# Substitutions in a nanobody against a WG repeat-containing protein

The target was a WG repeat-containing protein from Bacteroidota.

Target sequence: MTDTFRNHAVVLKDQDFVVIDRKEMVLYQVFKYDNGPDFSVDGLFRIVKDGKIGYADAKTYAVVIQPGFDCAFPFENGLARVSNNCKTEKQGEHSIWTSDDWKTIDKSGKIIQ

Starting nanobody, numbered sequentially: QVQLVESGGGLVQAGGSLTLSCVASGRTSSIYAMGWFRQAPGKEREFVAAIYIQFGIPNYADSVKGRFTISRDDAKNTVYLQMNSLKPEETAVYYCAAKLPGPRGTYSTSYDYWGQGTQVTVSS

This is the structural model for those sequences.
Amino acid sequence: MTDTFRNHAVVLKDQDFVVIDRKEMVLYQVFKYDNGPDFSVDGLFRIVKDGKIGYADAKTYAVVIQPGFDCAFPFENGLARVSNNCKTEKQGEHSIWTSDDWKTIDKSGKIIQ
Amino acid sequence: QVQLVESGGGLVQAGGSLTLSCVASGRTSSIYAMGWFRQAPGKEREFVAAIYIQFGIPNYADSVKGRFTISRDDAKNTVYLQMNSLKPEETAVYYCAAKLPGPRGTYSTSYDYWGQGTQVTVSS
């Protein structure tokens, strides 16, 4: 049986993708990837609030890792690289994050080495 | 690897309608977005529409908003482009394209896989 009840929706507002609740209140932005909404890996997708990046659950939209990073990669094999000291640089057709202070976190946001 | 096969092109009178299909095969579970581009004779290839797979969100070029609709059949790995109220200047080869997530983070502007194209001819 397909469950059609949803407490949240992702909508395009201007040029940003936002998650709204049933009262149409904006909870956070979905991180933009290639001018589109982020994708989920390991059940988590990136979110933005007040210019900081966190992660939310792809099924429930609950915030799992509170927005707090300047740069945050998608999860891969249960781990993600993050930084609070990074910048965006252009390399040809691409933008990349650079930092001398990358940390690895698990799906709960705990720093691993 | 992803392979894309377009179909549904043909000849149609101005004001008419046409539906294009694009079937994806191979490693389709990693596709981030699928979309359509077109190239008219003597012109640059241009974006028409795309759908972002995770949330099913469409995006359209301004020139086709309200006339074209992109949709996806999850069970068939197929993306459709319904084109209504077609104009002669929309005569072009229409290409299906797919974008996979990049390894570095924020974004890339290019699509990774392309079909061979299907001709759409709109007669006046």
């Amino acid at each position: 049986m397909t469950d059609t009840f949803r407490n949240h929706a992702v909508v395009l507002k201007d040029q940003d993708f936002v998650v709204i609740d049933r009262k149409e209140m904006v909870l956070y932005q979905v991180f933009k990837y290639d001018n589109g909404p982020d994708f989920s890996v390991d059940g988590l997708f990136r979110i933005v609030k007040d210019g900081k990046i966190g992660y939310a659950d792809a099924k429930t939209y609950a915030v799992v890792i509170q927005p707090g990073f300047d740069c945050a990669f998608p999860f891969e094999n249960g781990l993600a690289r993050v930084s609070n000291n990074c910048k965006t640089e252009k390399q040809g057709e691409h933008s990349i994050w650079t930092s001398d202070d990358w940390k690895t976190i698990d799906k709960s946001g705990k720093i691993i080495q | 690897q992803v392979q894309l096969v377009e179909s549904g092109g043909g000849l149609v009178q101005a004001g008419g309608s046409l539906t294009l299909s694009c079937v994806a095969s191979g490693r389709t579970s990693s596709i981030y977005a699928m979309g359509w581009f077109r190239q008219a004779p003597g012109k640059e290839r241009e974006f028409v529409a795309a759908i972002y797979i995770q949330f099913g969100i469409p995006n359209y070029a301004d020139s086709v908003k309200g006339r074209f609709t992109i949709s996806r059949d999850d069970a068939k790995n197929t993306v459709y482009l319904q084109m209504n109220s077609l104009k002669p200047e929309e005569t072009a080869v229409y290409y299906c394209a797919a974008k996979l997530p990049g390894p570095r983070g924020t974004y890339s502007t290019s699509y990774d896989y392309w079909g061979q194209g299907t001709q759409v001819t709109v007669s006046s």

All structures and binding changes were computed from predicted interfaces, not measured.

## Leu52 and Tyr99

The first step gave the binder leucine in place of Tyr52 (CDR2), which lay against target Gly36 and Pro37, and tyrosine in place of Lys99 (CDR3), which grazed target Asp34. The pair appeared to disfavor predicted binding and was dropped. No reliable pose emerged to explain why.

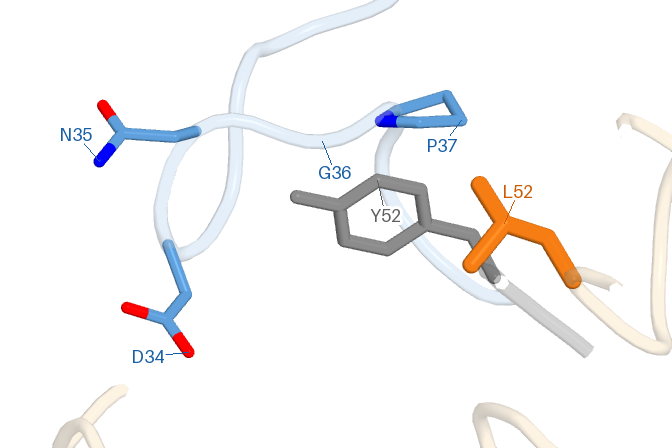
Leucine (orange) in place of Tyr52 (gray), with target Asp34 through Pro37 (blue). Only one of the repeated predictions is pictured each time, with dashes for its possible hydrogen bonds; a bond that most other predictions lack is treated as absent in the text.

## Leu54 and Pro105

Leucine went in place of Gln54 (CDR2), which hydrogen-bonded to target Ser40, and proline in place of Gly105 (CDR3), which brushed target Tyr33 and Phe73. Introducing them gave a predicted improvement in binding, and the variant became the parent sequence.

Leu54 packed against target Phe39 and Phe45, binder Phe55 reached target Val30, and binder Arg104 no longer sat near the like-charged target Arg81. Leucine plausibly suited the aromatic patch, while Pro105, without a stable contact, may have stiffened its loop.

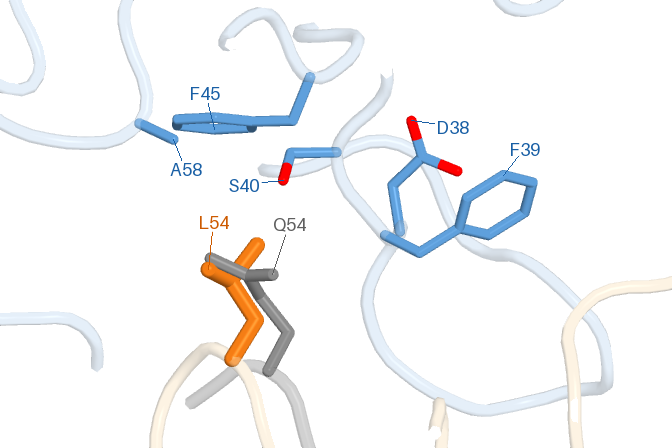
Leucine in place of Gln54, with target Phe39, Ser40 and Phe45.

## Trp55 and Ile109

Tryptophan went in place of Phe55 (CDR2), which nestled among target Val10, Val30, Pro37, Phe45 and Tyr61, and isoleucine in place of Thr109 (CDR3), which had no consistent partner. Modelled binding deteriorated sharply, and both were discarded. The binder could not be placed confidently; tryptophan may have been too large for this hydrophobic site.

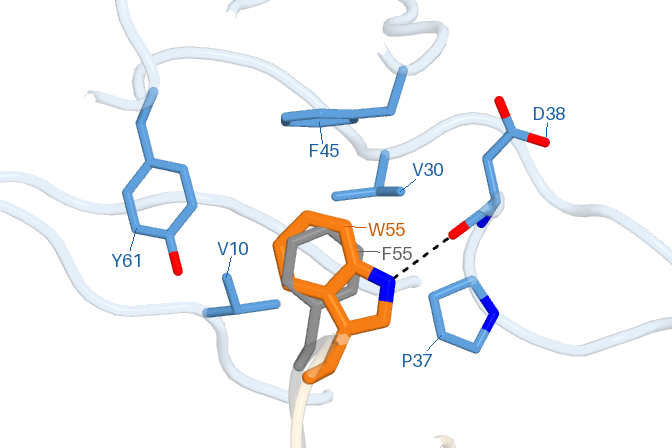
Tryptophan in place of Phe55, with target Val10, Val30 and Phe45.

## Thr52 and Trp101

This step put threonine in place of Tyr52, beside target Gly36 and Pro37, and tryptophan in place of Pro101 (CDR3), which rested on target Phe39. Against the parent sequence, the computed outcome was strongly negative, and neither was kept. With no dependable pose, lost ring packing and added bulk were only possible causes.

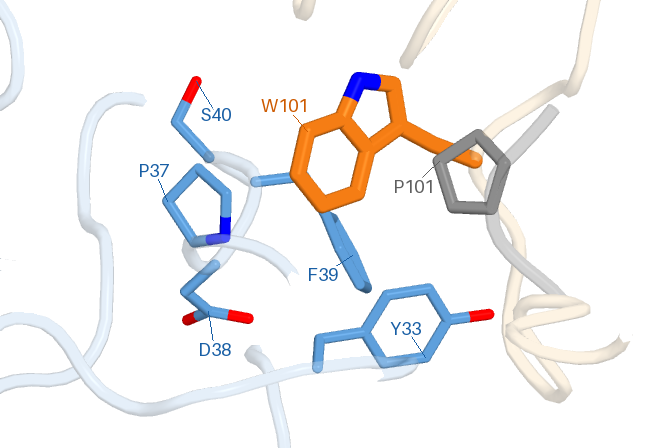
Tryptophan in place of Pro101, overlaid on the earlier pose, with target Tyr33 and Phe39.

## Asn106 and His107

CDR3 received asparagine in place of Thr106, which touched target His94, and histidine in place of Tyr107, which by then lacked a stable contact. Predicted affinity stood above that of the parent sequence, and both were carried forward.

Asn106 met target Phe31 and formed a backbone-to-backbone hydrogen bond with target Asp34. His107 made a backbone hydrogen bond to target Tyr33 and touched target His94. Binder Pro105 gained a backbone hydrogen bond to target Arg46 and contact with target Trp97, while binder Ser108 met target Tyr33. Together, the substitutions probably seated the loop more closely.

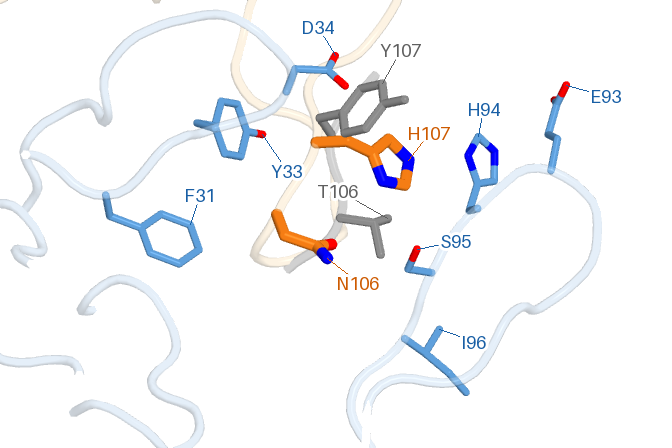
Asparagine and histidine in place of Thr106 and Tyr107, with target Phe31, Tyr33, Asp34 and His94.

## His104 and Ala105

Histidine went in place of Arg104 (CDR3), which hydrogen-bonded to target Gln91 and touched target His94, and alanine in place of Pro105, which engaged target Arg46, Phe73 and Trp97. Taken together, they appeared to disfavor modelled binding and were dropped. Ala105 kept proline's contacts, but His104 only skimmed target Tyr33, suggesting a cost from losing arginine's interactions or proline's rigidity.

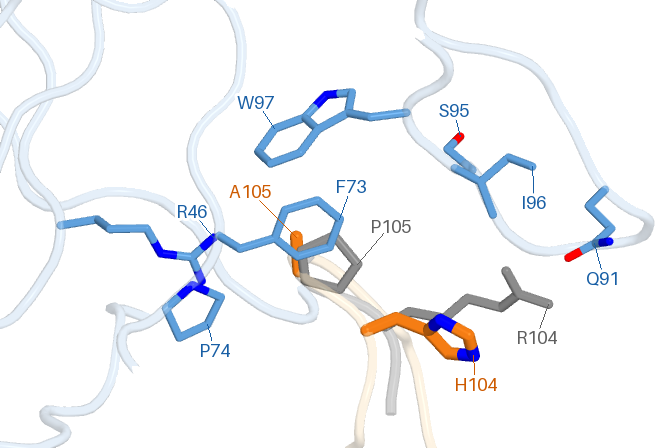
Histidine and alanine in place of Arg104 and Pro105, with target Arg46, Gln91 and Trp97.

## Tyr107 and Gln112

Tyrosine returned in place of His107, which engaged target Tyr33 and His94, alongside glutamine in place of Asp112 (CDR3), which had no lasting contact. Introducing them improved predicted binding, giving a new parent sequence. Tyr107 retained histidine's contacts and added packing against target Asp34, while Gln112 stayed unengaged. The larger ring, the removed negative charge or both may have helped.

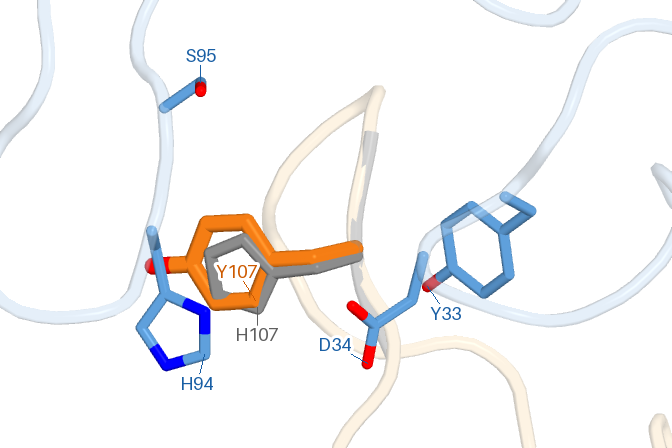
Tyrosine in place of His107, with target Tyr33, Asp34 and His94.

## Val105 and Arg108

Valine went in place of Pro105, which contacted target Arg46, Phe73 and Trp97, and arginine in place of Ser108 (CDR3), which adjoined target Tyr33. Predicted binding deteriorated greatly, and the parent sequence remained. Neither new residue held a contact, and binder Asn106 lost target Phe31, Asp34 and Trp97, suggesting a displaced loop.

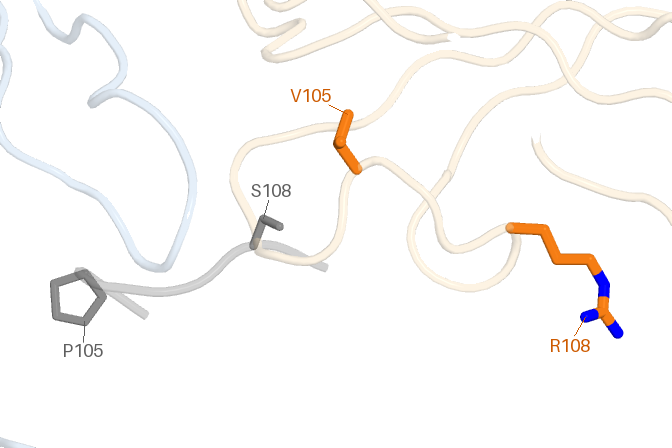
Valine and arginine in place of Pro105 and Ser108, with the old binder overlaid on the new pose and no target residue close enough to draw.

## Trp32 and Tyr106

Tryptophan went in place of Tyr32 (CDR1), which hydrogen-bonded to the target backbone at Tyr33 and Pro37 and touched target Phe39. Tyrosine went in place of Asn106, which engaged target Phe31, Asp34, Ser95 and Trp97. The computed outcome was strongly negative relative to the parent sequence, which was retained. The pose was uncertain, but either larger side chain could have disrupted closely fitted hydrogen bonds.

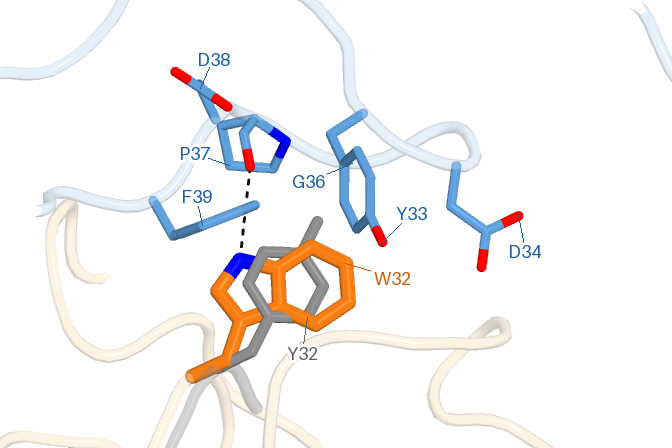
Tryptophan in place of Tyr32, with target Tyr33, Pro37 and Phe39.

## Glu107 and Arg108

This step put glutamate in place of Tyr107, which contacted target Tyr33, Asp34 and His94, and arginine in place of Ser108, beside target Tyr33. Expected affinity stood below that of the parent sequence, and neither was kept.

Glu107 retained only packing against target Tyr33, and Arg108 made glancing contacts. Target Asp34 gained a salt bridge to binder Lys99 but lost its hydrogen bond to binder Asn106. Glutamate may have been a poor neighbor for that aspartate.

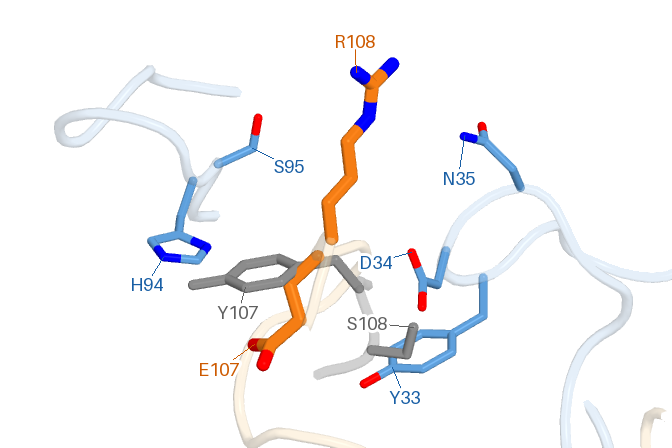
Glutamate and arginine in place of Tyr107 and Ser108, with target Tyr33, Asp34 and His94.

## Phe52 and Lys105

Phenylalanine went in place of Tyr52, against target Gly36 and Pro37, and lysine in place of Pro105, against target Arg46, Phe73 and Trp97. The pair appeared to disfavor predicted binding strongly and was discarded. Phe52 preserved tyrosine's packing, whereas Lys105 merely grazed target Tyr33 and its neighbors lost contacts. Lysine, flexible and charged like target Arg46, seemed the likelier cause.

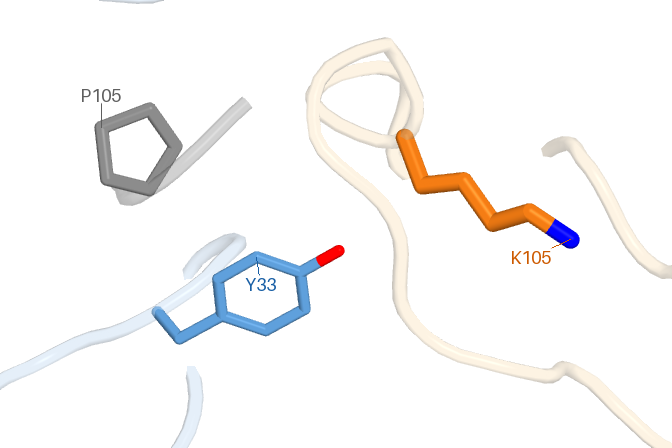
Lysine in place of Pro105, with target Tyr33 and the old binder overlaid on the new pose.

## Asn55 and Leu101

Asparagine went in place of Phe55, which occupied the target's hydrophobic site, and leucine in place of Pro101, beside target Phe39. Introducing them brought a steep decline in modelled binding, and both were dropped. No trustworthy pose resulted, although small, polar asparagine would plausibly fill that site poorly.

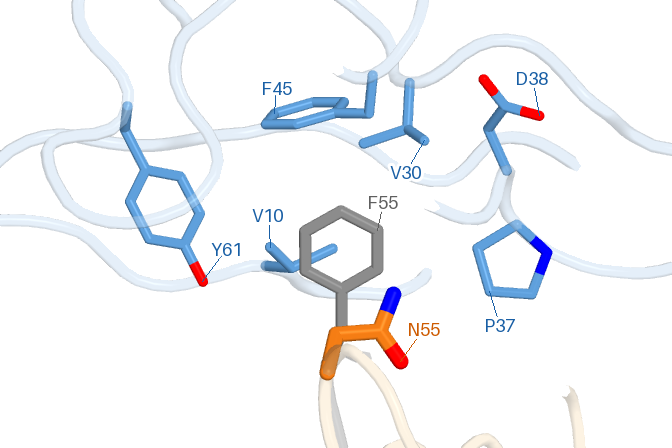
Asparagine in place of Phe55, overlaid on the earlier pose, with target Val10, Phe45 and Tyr61.

## Tyr55 and Glu105

Next came tyrosine in place of Phe55, in the same site, and glutamate in place of Pro105, beside target Arg46, Phe73 and Trp97. Predicted binding deteriorated markedly, leaving the parent sequence unchanged. The pose was unresolved; burying a hydroxyl or loosening CDR3 could have been responsible.

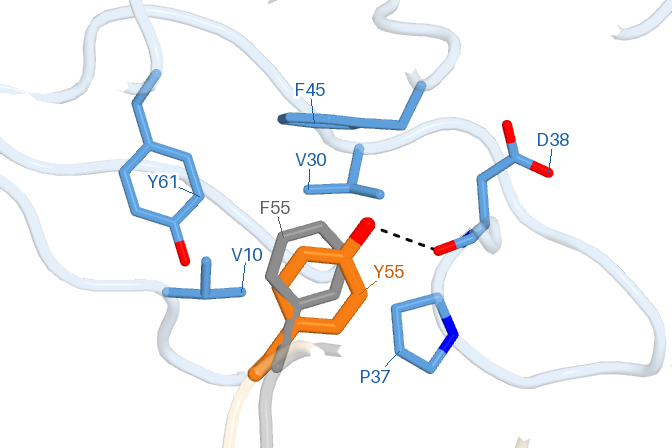
Tyrosine in place of Phe55, with target Val30, Phe45 and Tyr61.

## Leu52 and Ile101

Leucine went in place of Tyr52, which covered target Gly36 and Pro37, and isoleucine in place of Pro101, which touched target Phe39. The computed outcome was heavily negative, and neither was adopted. Ile101 still met target Phe39, but Leu52 lost target Gly36, binder Ile57 lost target Pro37, and binder Asn106 lost target Phe31 and Asp34. The altered shapes apparently unsettled both loops.

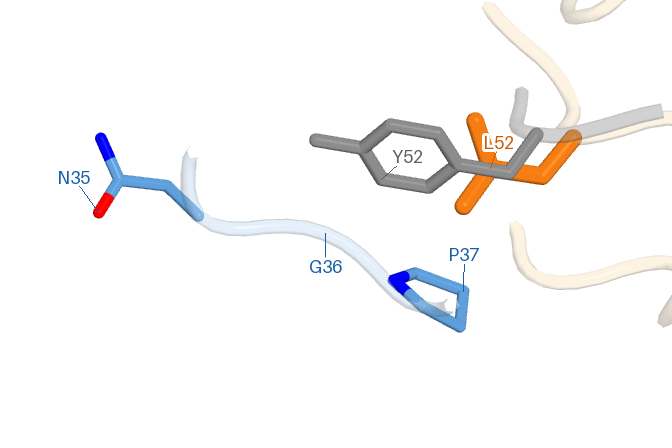
Leucine in place of Tyr52, with target Asn35, Gly36 and Pro37.

## Asp106 and Gly107

Aspartate went in place of Asn106, which contacted target Phe31, Asp34, Ser95 and Trp97, and glycine in place of Tyr107, which contacted target Tyr33, Asp34 and His94. Predicted affinity stood far below that of the parent sequence, and both were rejected.

Asp106 kept both hydrogen bonds but shifted its packing to target His94 and Ser95. Gly107 made little contact, and binder Pro105 lost target Arg46 and Phe73. The added charge or missing ring probably repositioned CDR3.

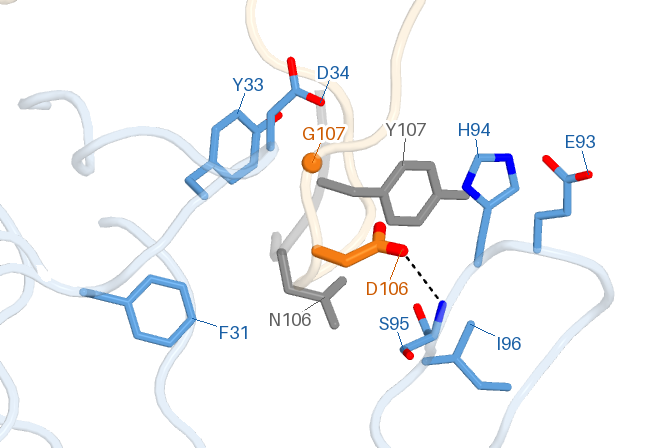
Aspartate and glycine in place of Asn106 and Tyr107, with target Asp34, His94 and Ser95.

## Trp105 and Asn107

Tryptophan went in place of Pro105, against target Arg46, Phe73 and Trp97, and asparagine in place of Tyr107, against target Tyr33, Asp34 and His94. Together they appeared to disfavor computed binding and were not kept. Trp105 touched only target His94, Asn107 made faint contacts, and binder Asn106 lost target Phe31 and Asp34, again suggesting a poorly seated loop.

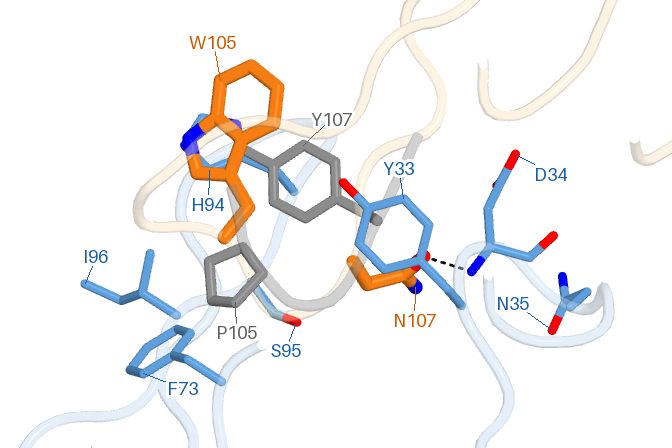
Tryptophan and asparagine in place of Pro105 and Tyr107, with target Tyr33, Phe73 and His94.

## The resulting design and what the predictions favored

The best design carried leucine in place of Gln54, proline in place of Gly105, asparagine in place of Thr106 and glutamine in place of Asp112. Its interface was confidently modelled, and its predicted binding far exceeded that of the start.

Final sequence: QVQLVESGGGLVQAGGSLTLSCVASGRTSSIYAMGWFRQAPGKEREFVAAIYILFGIPNYADSVKGRFTISRDDAKNTVYLQMNSLKPEETAVYYCAAKLPGPRPNYSTSYQYWGQGTQVTVSS

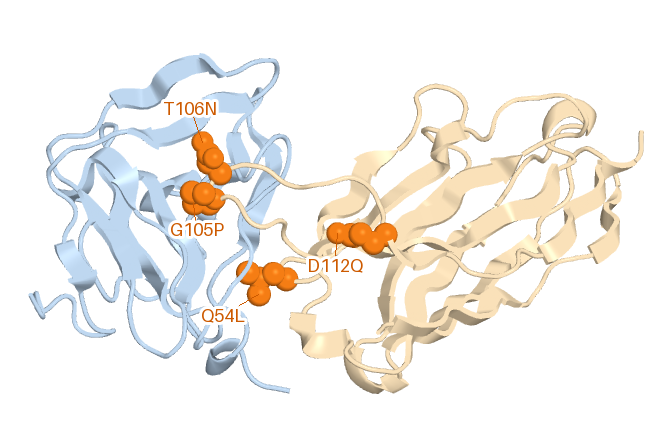
The final complex, with the target pale blue, the binder pale orange and side chains differing from the start as orange spheres.

Because substitutions came in pairs, preferences at single positions remained inferences. In CDR2, the predictions favored nonpolar Leu54 and Phe55 on the hydrophobic surface around target Phe45, with an aromatic residue 52 and Ile57 against target Pro37. Binder Tyr32 and Gly102 supplied hydrogen bonds to target Tyr33, and compact Pro101 fitted against target Phe39. Further along CDR3, they favored rigid Pro105, neutral, polar Asn106, aromatic Tyr107 and small Ser108, combining backbone hydrogen bonds with packing against the target's aromatic residues.

The predictions disfavored variants with a larger or more polar residue at binder position 55, extra bulk at 32 or 101, no ring at 52, no proline at 105, or charges at 105 through 108. A salt bridge from binder Lys99 to target Asp34 appeared in several variants but never compensated for lost CDR3 contacts.